Biochemist: The target is a VRR-NUC domain containing protein from an uncultured Caudovirales phage: MLESSFATQIEHLLDLFGWRWCHYQPAIRQSGTWATPLKGSRGLPDYTATRDGRLVFAEIKGDNGRLSRDQKDWLDLLENTAAEVYVWYPYDLERVKETLR

The starting nanobody, numbered sequentially, is: QVQLQESGGGLVQAGGSLRLSCAVSGITKPPKTMYWYRQAPGKQRELVAIIYSGNITNYADSAKGRFTISRDNTKNTVYLQMDNLKPEDTAVYYCNALRALGEYWGQGTQVTVSS

The predicted pose of the binder on its target:
Amino acid sequence: MLESSFATQIEHLLDLFGWRWCHYQPAIRQSGTWATPLKGSRGLPDYTATRDGRLVFAEIKGDNGRLSRDQKDWLDLLENTAAEVYVWYPYDLERVKETLR
Amino acid sequence: QVQLQESGGGLVQAGGSLRLSCAVSGITKPPKTMYWYRQAPGKQRELVAIIYSGNITNYADSAKGRFTISRDNTKNTVYLQMDNLKPEDTAVYYCNALRALGEYWGQGTQVTVSS
Repeated sequence: MLESSFATQIEHLLDLFGWRWCHYQPAIRQSGTWATPLKGSRGLPDYTATRDGRLVFAEIKGDNGRLSRDQKDWLDLLENTAAEVYVWYPYDLERVKETLR
Repeated sequence: QVQLQESGGGLVQAGGSLRLSCAVSGITKPPKTMYWYRQAPGKQRELVAIIYSGNITNYADSAKGRFTISRDNTKNTVYLQMDNLKPEDTAVYYCNALRALGEYWGQGTQVTVSS
């Protein structure tokens, strides 16, 4: 499954279960390269979501997606906070439903 | 390396109670989300209970009103209190932790409920 198709499923679940969420997406730059339009440290998880005192950071990947070193660094640091931190693949969809329910 | 160890299983008569423990080691901070699953012979593993950050909980329908998940972060331990046990609760019970960079399962503890 493509990451974009999976992202659509994740966003539907976030809406269904009443989360406030944001998805940071890459955009094409004037130079013709793709980059997320953010300043600072690269590799922030794609999704931030909150509900009822829970704070979630989630990185999503397609079936064969890999984490960059910058993404791993962010995930490691966020794990040391009170926030819930996840990496989701399409095969995790049932686990995602349980987590977000 | 994160390790999970279940204990507290055993043989109990219907209507009885057991408390399962899941000791978490190999980390400086306990995982925020912890799960209890169970698997009866010949059946698929099924969710029993979840505890999230802030001690918010959720239960499978079969467990509601009878089972309670909790944790003690000072001991890095998650518990499953099982009351009013029935023969259909007979299964191997597993705790599970999902971190961003790893998923961890315990070895399981057998619960047998006699009629």

Structural biologist: All structures and binding effects here are computed and would need testing by experiment.

Biochemist: The first step mutates the binder's Tyr52 to Asp and Arg99 to Glu. What did they touch?

Structural biologist: Tyr52, in CDR2, lay against the target's Arg54 and Thr99 and hydrogen-bonded to its Glu98 backbone; Arg99, in CDR3, touched its Glu79. Predicted binding is greatly reduced, with no reliable pose. The new acids may be repelled by those glutamates.

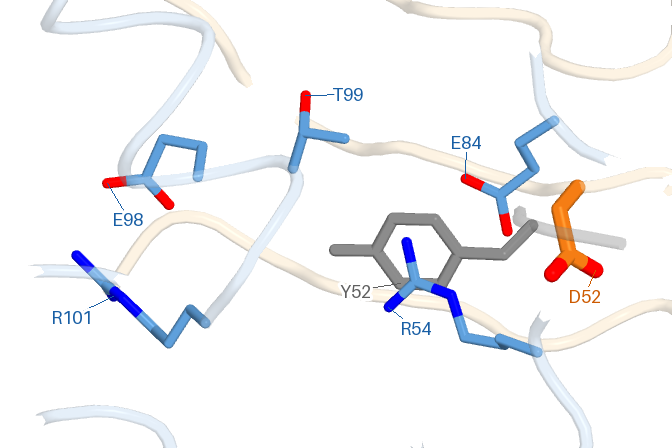
Tyr52 to Asp near target Arg54, Glu98 and Thr99, with old side chains gray, new ones orange and target residues blue. Only one of the repeated predictions is pictured each time, with dashes for its possible hydrogen bonds; the text counts only contacts that most of the models share.

Biochemist: What about Leu98 to Tyr, in CDR3?

Structural biologist: The leucine rested on the target's Tyr86 and Arg95. Predicted binding improves, making this the best design so far. Tyrosine still meets Tyr86 and adds a hydrogen bond to the target's Val87 backbone, probably anchoring the loop to that strand.

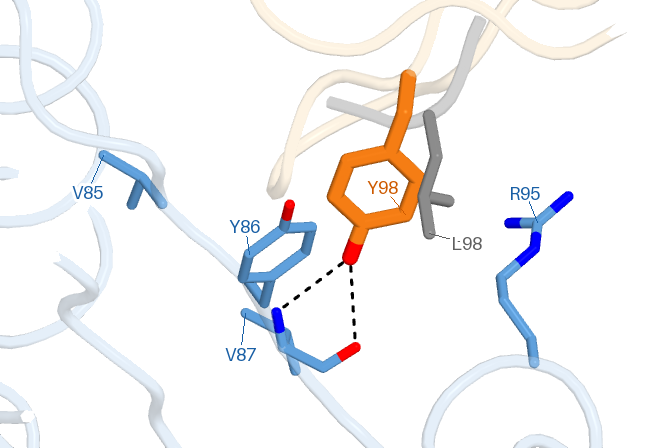
Leu98 to Tyr beside target Tyr86, Val87 and Arg95.

Biochemist: And Ala100 to Phe, in the same loop?

Structural biologist: Alanine nestled against the target's Leu75, Val85 and Tyr86. The mutation reduces predicted binding. The ring keeps Leu75 but trades the others for Asp76, Glu79 and Val87, suggesting it is too bulky for alanine's niche.

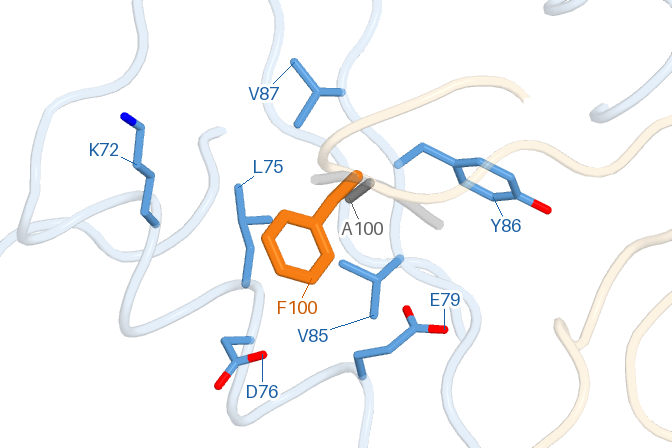
Ala100 to Phe among target Leu75, Asp76, Glu79 and Tyr86.

Biochemist: Suppose Ala100 to Phe comes with Tyr52 to His and Tyr98 to His?

Structural biologist: The tyrosines held the target's Glu98 and Val87 backbones, respectively, and alanine filled its niche. Predicted binding is again reduced. His52 hydrogen-bonds to the target's Arg54, but His98 only grazes the strand and Phe100 misses Val85 and Tyr86. Weaker CDR3 packing may contribute.

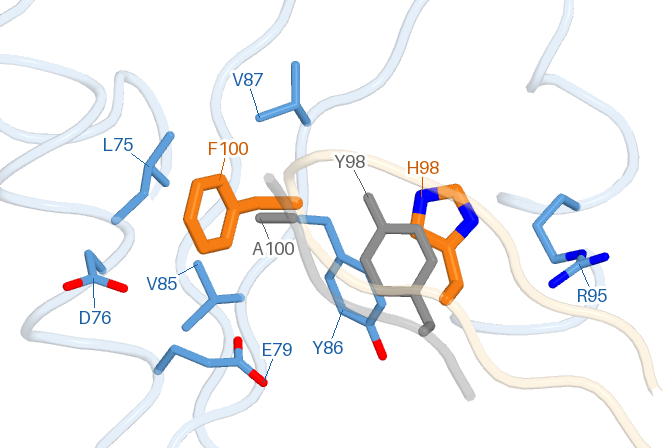
Ala100 to Phe and Tyr98 to His near target Leu75, Tyr86 and Val87.

Biochemist: How about Ile50 to Met with Tyr98 to Phe?

Structural biologist: Ile50, in CDR2, touched the target's Glu98, while Tyr98 bonded to Val87. The pair reduces predicted binding. Methionine keeps its contact and phenylalanine still meets Tyr86, but the hydrogen bond is gone. That suggests the hydroxyl matters, though methionine could share responsibility.

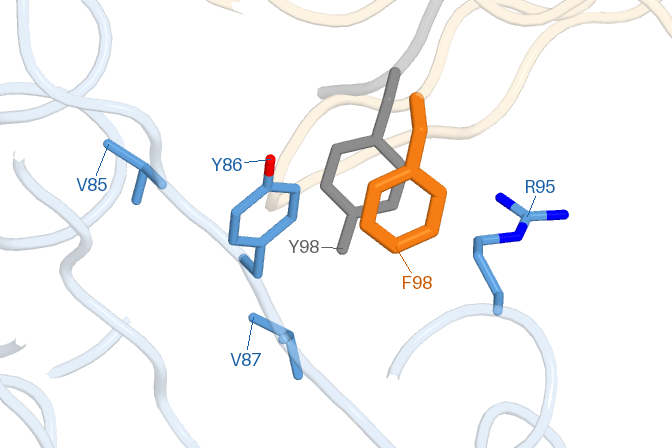
Tyr98 to Phe beside target Tyr86, Val87 and Arg95.

Biochemist: What does Tyr35 to His do, in CDR1?

Structural biologist: Tyr35 leaned on the target's Arg95 and hydrogen-bonded to Thr99, both in one helix. Predicted binding is sharply reduced. Histidine makes no lasting contact, probably because it cannot reach as far.

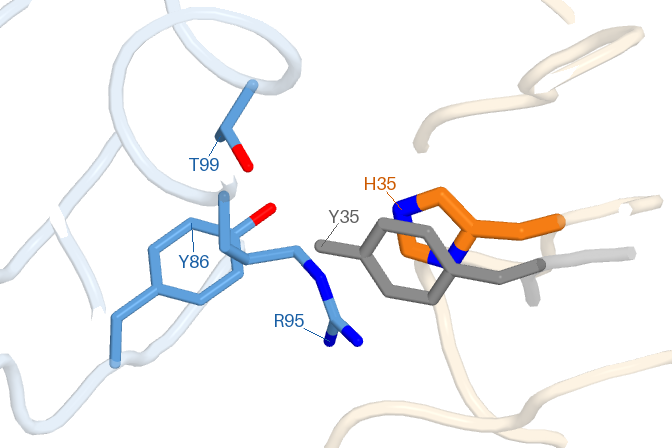
Tyr35 to His near target Arg95 and Thr99.

Biochemist: And Tyr35 to Asn with Lys32 to Gln?

Structural biologist: Tyr35 held that helix; Lys32, also in CDR1, bonded to the target backbone at Glu79, Thr81 and Ala83. Together they give reduced predicted binding. Glutamine preserves those bonds, whereas asparagine loses contact and binder residues Thr33 and Tyr52 each shed a hydrogen bond. Losing Tyr35 is the likelier cause.

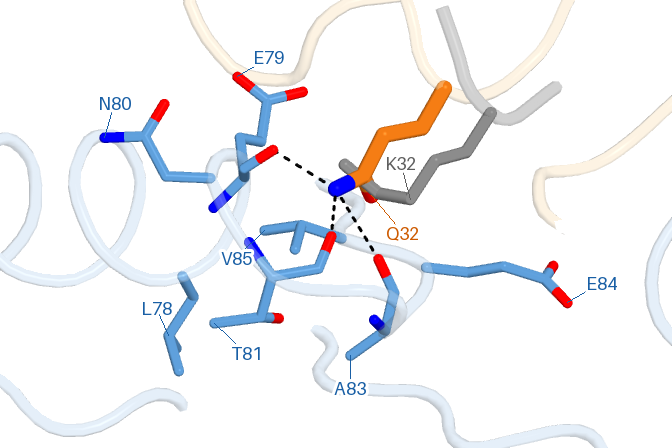
Lys32 to Gln beside target Glu79, Thr81 and Ala83.

Biochemist: What about Tyr35 to Thr alone?

Structural biologist: This again replaces the partner of the target's Arg95 and Thr99. Predicted binding is reduced. Threonine makes no stable contact, and the binder's Ile50 and Tyr52 lose their hold on Glu98, so the tyrosine may also steady its neighbors.

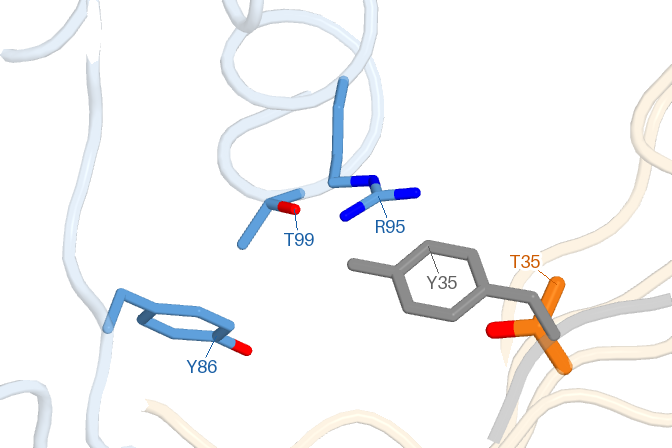
Tyr35 to Thr near target Arg95 and Thr99.

Biochemist: Next come Tyr52 to Ala, Ser53 to Ala and Asn55 to Asp, all in CDR2.

Structural biologist: Tyr52 touched the target's Arg54, Glu84, Glu98 and Thr99, Ser53 brushed Ala82, and Asn55 had no lasting partner. Predicted binding is greatly improved, and all three are carried forward. Ala52 hardly touches the target and Asp55 stays free, but Ala53 lies against Glu84 and bonds to it through the binder's backbone. Smaller residues may let the loop settle better, though none can be credited individually.

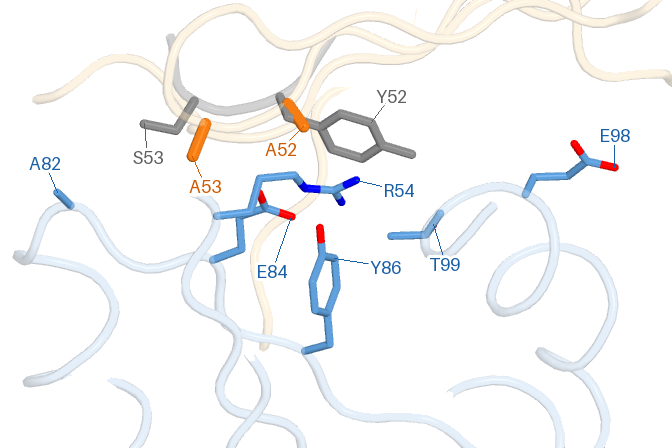
Tyr52 to Ala and Ser53 to Ala near target Arg54 and Glu84.

Biochemist: Now Lys32 to Phe, Tyr35 to Thr and Leu101 to Arg?

Structural biologist: Lys32 had its backbone bonds and a salt bridge to the target's Glu79, Tyr35 held its helix, and Leu101, in CDR3, covered the target's Lys72, Leu75 and Asp76. The result is greatly reduced predicted binding. Phe32 and Thr35 scarcely make contact. Arg101 pairs with Asp76 but approaches the positive Lys72, and probably cannot offset the CDR1 losses.

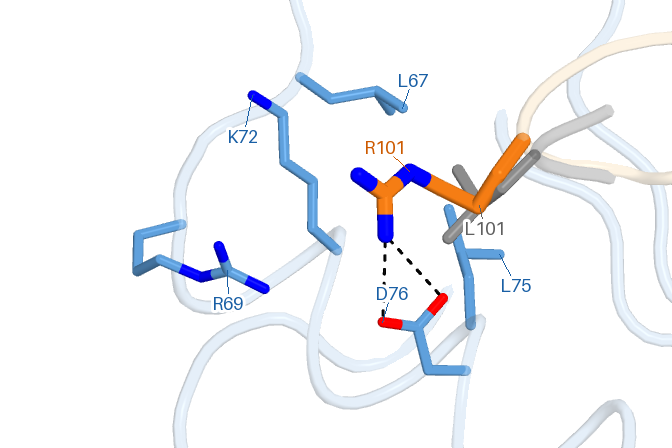
Leu101 to Arg beside target Lys72, Leu75 and Asp76.

Biochemist: And Thr33 to Leu, in CDR1, with Tyr98 to Asp?

Structural biologist: Thr33 hydrogen-bonded to the target's Tyr86, which Tyr98 also lay against. Predicted binding is strongly reduced, and no dependable pose emerges. Removing both a hydroxyl and a ring from around Tyr86 may undo the interface's center.

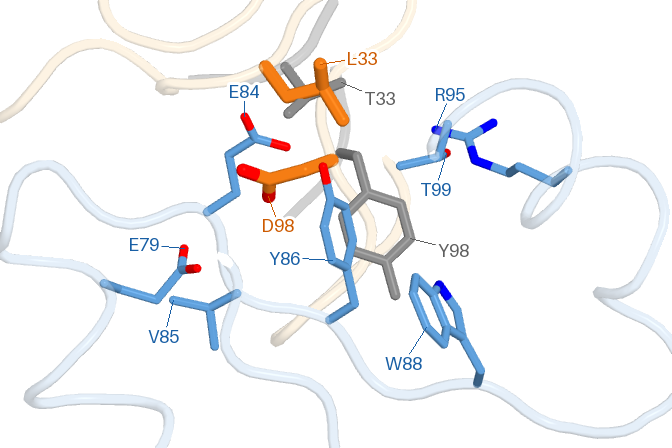
Thr33 to Leu and Tyr98 to Asp near target Tyr86 and Arg95.

Biochemist: What if Ala52 to Tyr, Ala53 to Ser and Tyr98 to Leu restore the starting residues?

Structural biologist: Ala52 made little contact, Ala53 held the target's Glu84, and Tyr98 held Tyr86, Val87 and Arg95. Predicted binding is greatly reduced. Tyr52 regains its contacts, but Ser53 bonds to Ala82 instead and Leu98 keeps only Tyr86. Asp55 remains, so it seems insufficient to sustain the gains alone.

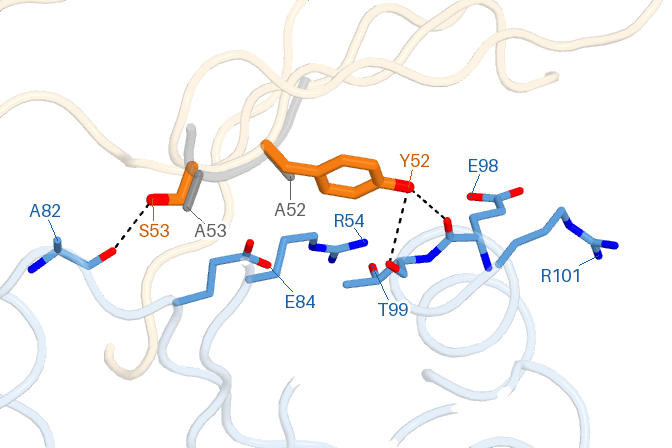
Ala52 to Tyr and Ala53 to Ser near target Arg54, Ala82 and Glu84.

Biochemist: How do Tyr35 to Met, Arg99 to Lys and Ala100 to Val fare?

Structural biologist: Tyr35 held the target's Arg95 and Thr99, Arg99 touched Glu79, and Ala100 sat in its niche, its backbone bonded to Glu79. Predicted binding is reduced. Lys99 forms a salt bridge with Glu79, while the binder's Lys32 loses its own. Valine stays in the niche without the backbone bond, and methionine keeps only Arg95. Those lost bonds may outweigh the gain.

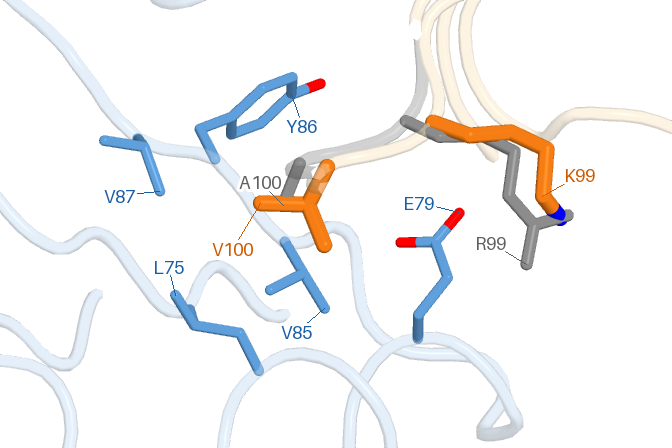
Arg99 to Lys and Ala100 to Val beside target Leu75, Glu79 and Tyr86.

Biochemist: Then Asn58 to Gly, Arg99 to Asn and Glu103 to Tyr?

Structural biologist: Asn58, in CDR2, bonded to the target's Arg101 backbone, Arg99 touched Glu79, and Glu103, in CDR3, formed a salt bridge with Arg95. These mutations greatly reduce predicted binding. Gly58 loses contact, Asn99 nearly does, and Tyr103 merely rests on Asp92 and Arg95. The missing charge pair plausibly contributes.

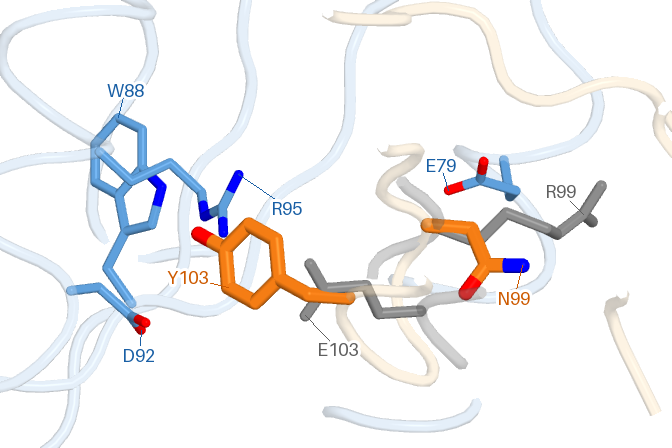
Glu103 to Tyr and Arg99 to Asn near target Glu79, Asp92 and Arg95.

Biochemist: What about Lys29 to Arg, in CDR1, with Ile50 to Val?

Structural biologist: Lys29 bonded to the target's Asn80 backbone, and Ile50 touched Glu98. Predicted binding is improved, and both mutations stay. Arginine keeps the bond and also lies against Asn80, while valine retains Glu98. The extra packing may help, but either mutation could be responsible.

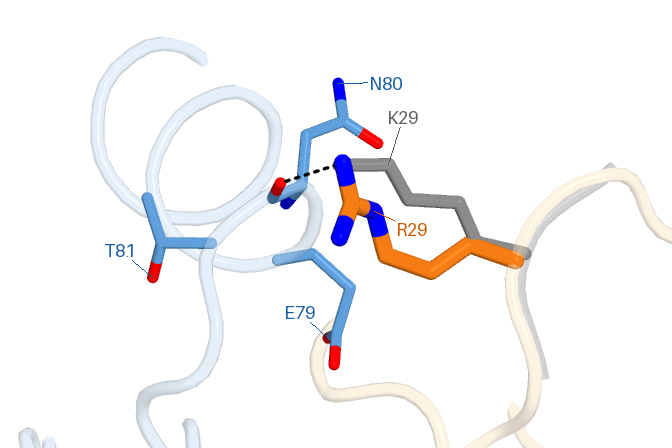
Lys29 to Arg beside target Asn80.

Biochemist: And Tyr59 to Asn, in CDR2?

Structural biologist: Tyr59 only skimmed the target's Glu98. Predicted binding is essentially unchanged, so the best design so far keeps tyrosine. The backbone of Asn59 bonds to the target's Arg101, apparently adding little at this edge.

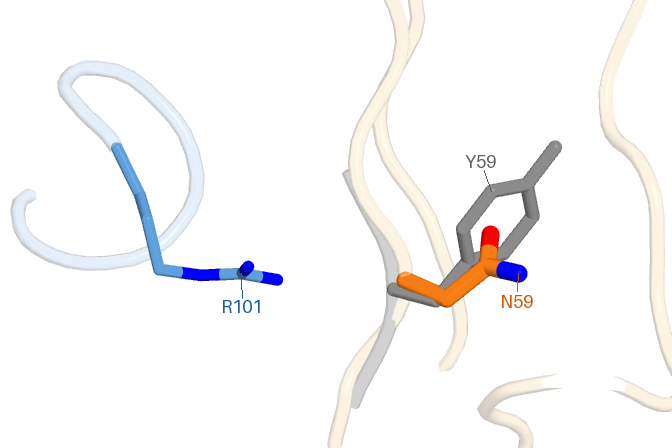
Tyr59 to Asn near target Arg101.

Biochemist: What happens with Arg29 to Tyr, Tyr35 to Arg and Tyr98 to Arg?

Structural biologist: Arg29 held the target's Asn80, and both tyrosines leaned on Arg95. Predicted binding is severely reduced, and the pose shifts. Tyr29 touches Asn80 without the hydrogen bond, and both new arginines approach Arg95, probably repelling it.

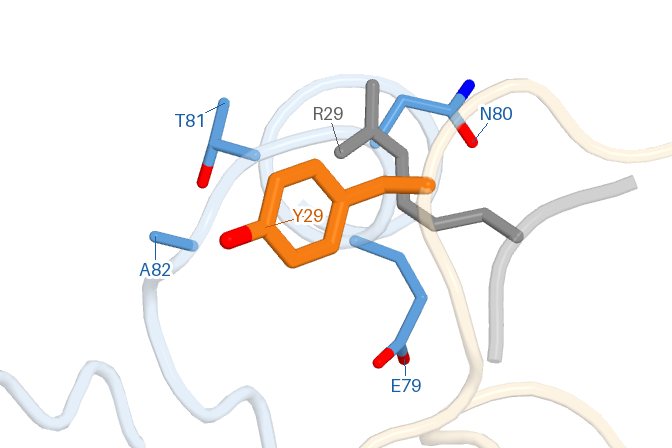
Arg29 to Tyr near target Asn80, Thr81 and Ala82.

Biochemist: Which design is best overall?

Structural biologist: The one combining Lys29 to Arg, Ile50 to Val, Tyr52 to Ala, Ser53 to Ala, Asn55 to Asp and Leu98 to Tyr. Its modelled interface is confident, and predicted binding is greatly improved over the start: QVQLQESGGGLVQAGGSLRLSCAVSGITRPPKTMYWYRQAPGKQRELVAVIAAGDITNYADSAKGRFTISRDNTKNTVYLQMDNLKPEDTAVYYCNAYRALGEYWGQGTQVTVSS

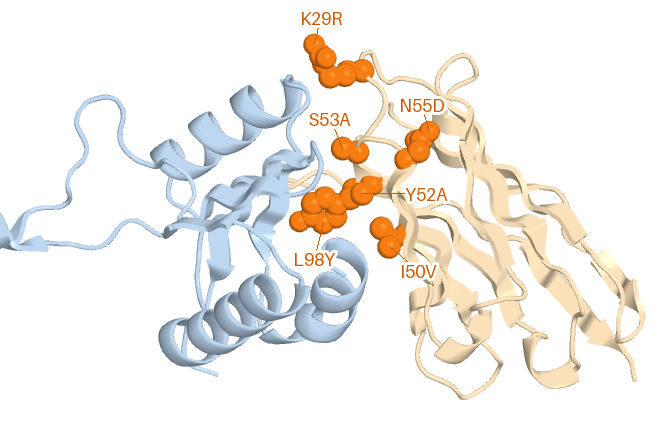
The final complex, with the target pale blue, the binder pale orange and side chains differing from the start as orange spheres.

Biochemist: So what does this target want from a binder?

Structural biologist: The predictions favor tyrosines at binder positions 35 and 98, whose rings pack around the target's Arg95 and Tyr86 while their hydroxyls reach Thr99 and the Val87 backbone. With less direct evidence, they favor Thr33 bonding to Tyr86, Glu103 pairing with Arg95, and long hydrogen-bond donors at 29 and 32 for the target backbone from Glu79 to Ala83. Small residues suit binder position 100 and, as a pair, apparently 52 and 53. They disfavor shortening Tyr35, a bulky ring at 100, positive charges facing Arg95, and adding acids at 52 and 99 together.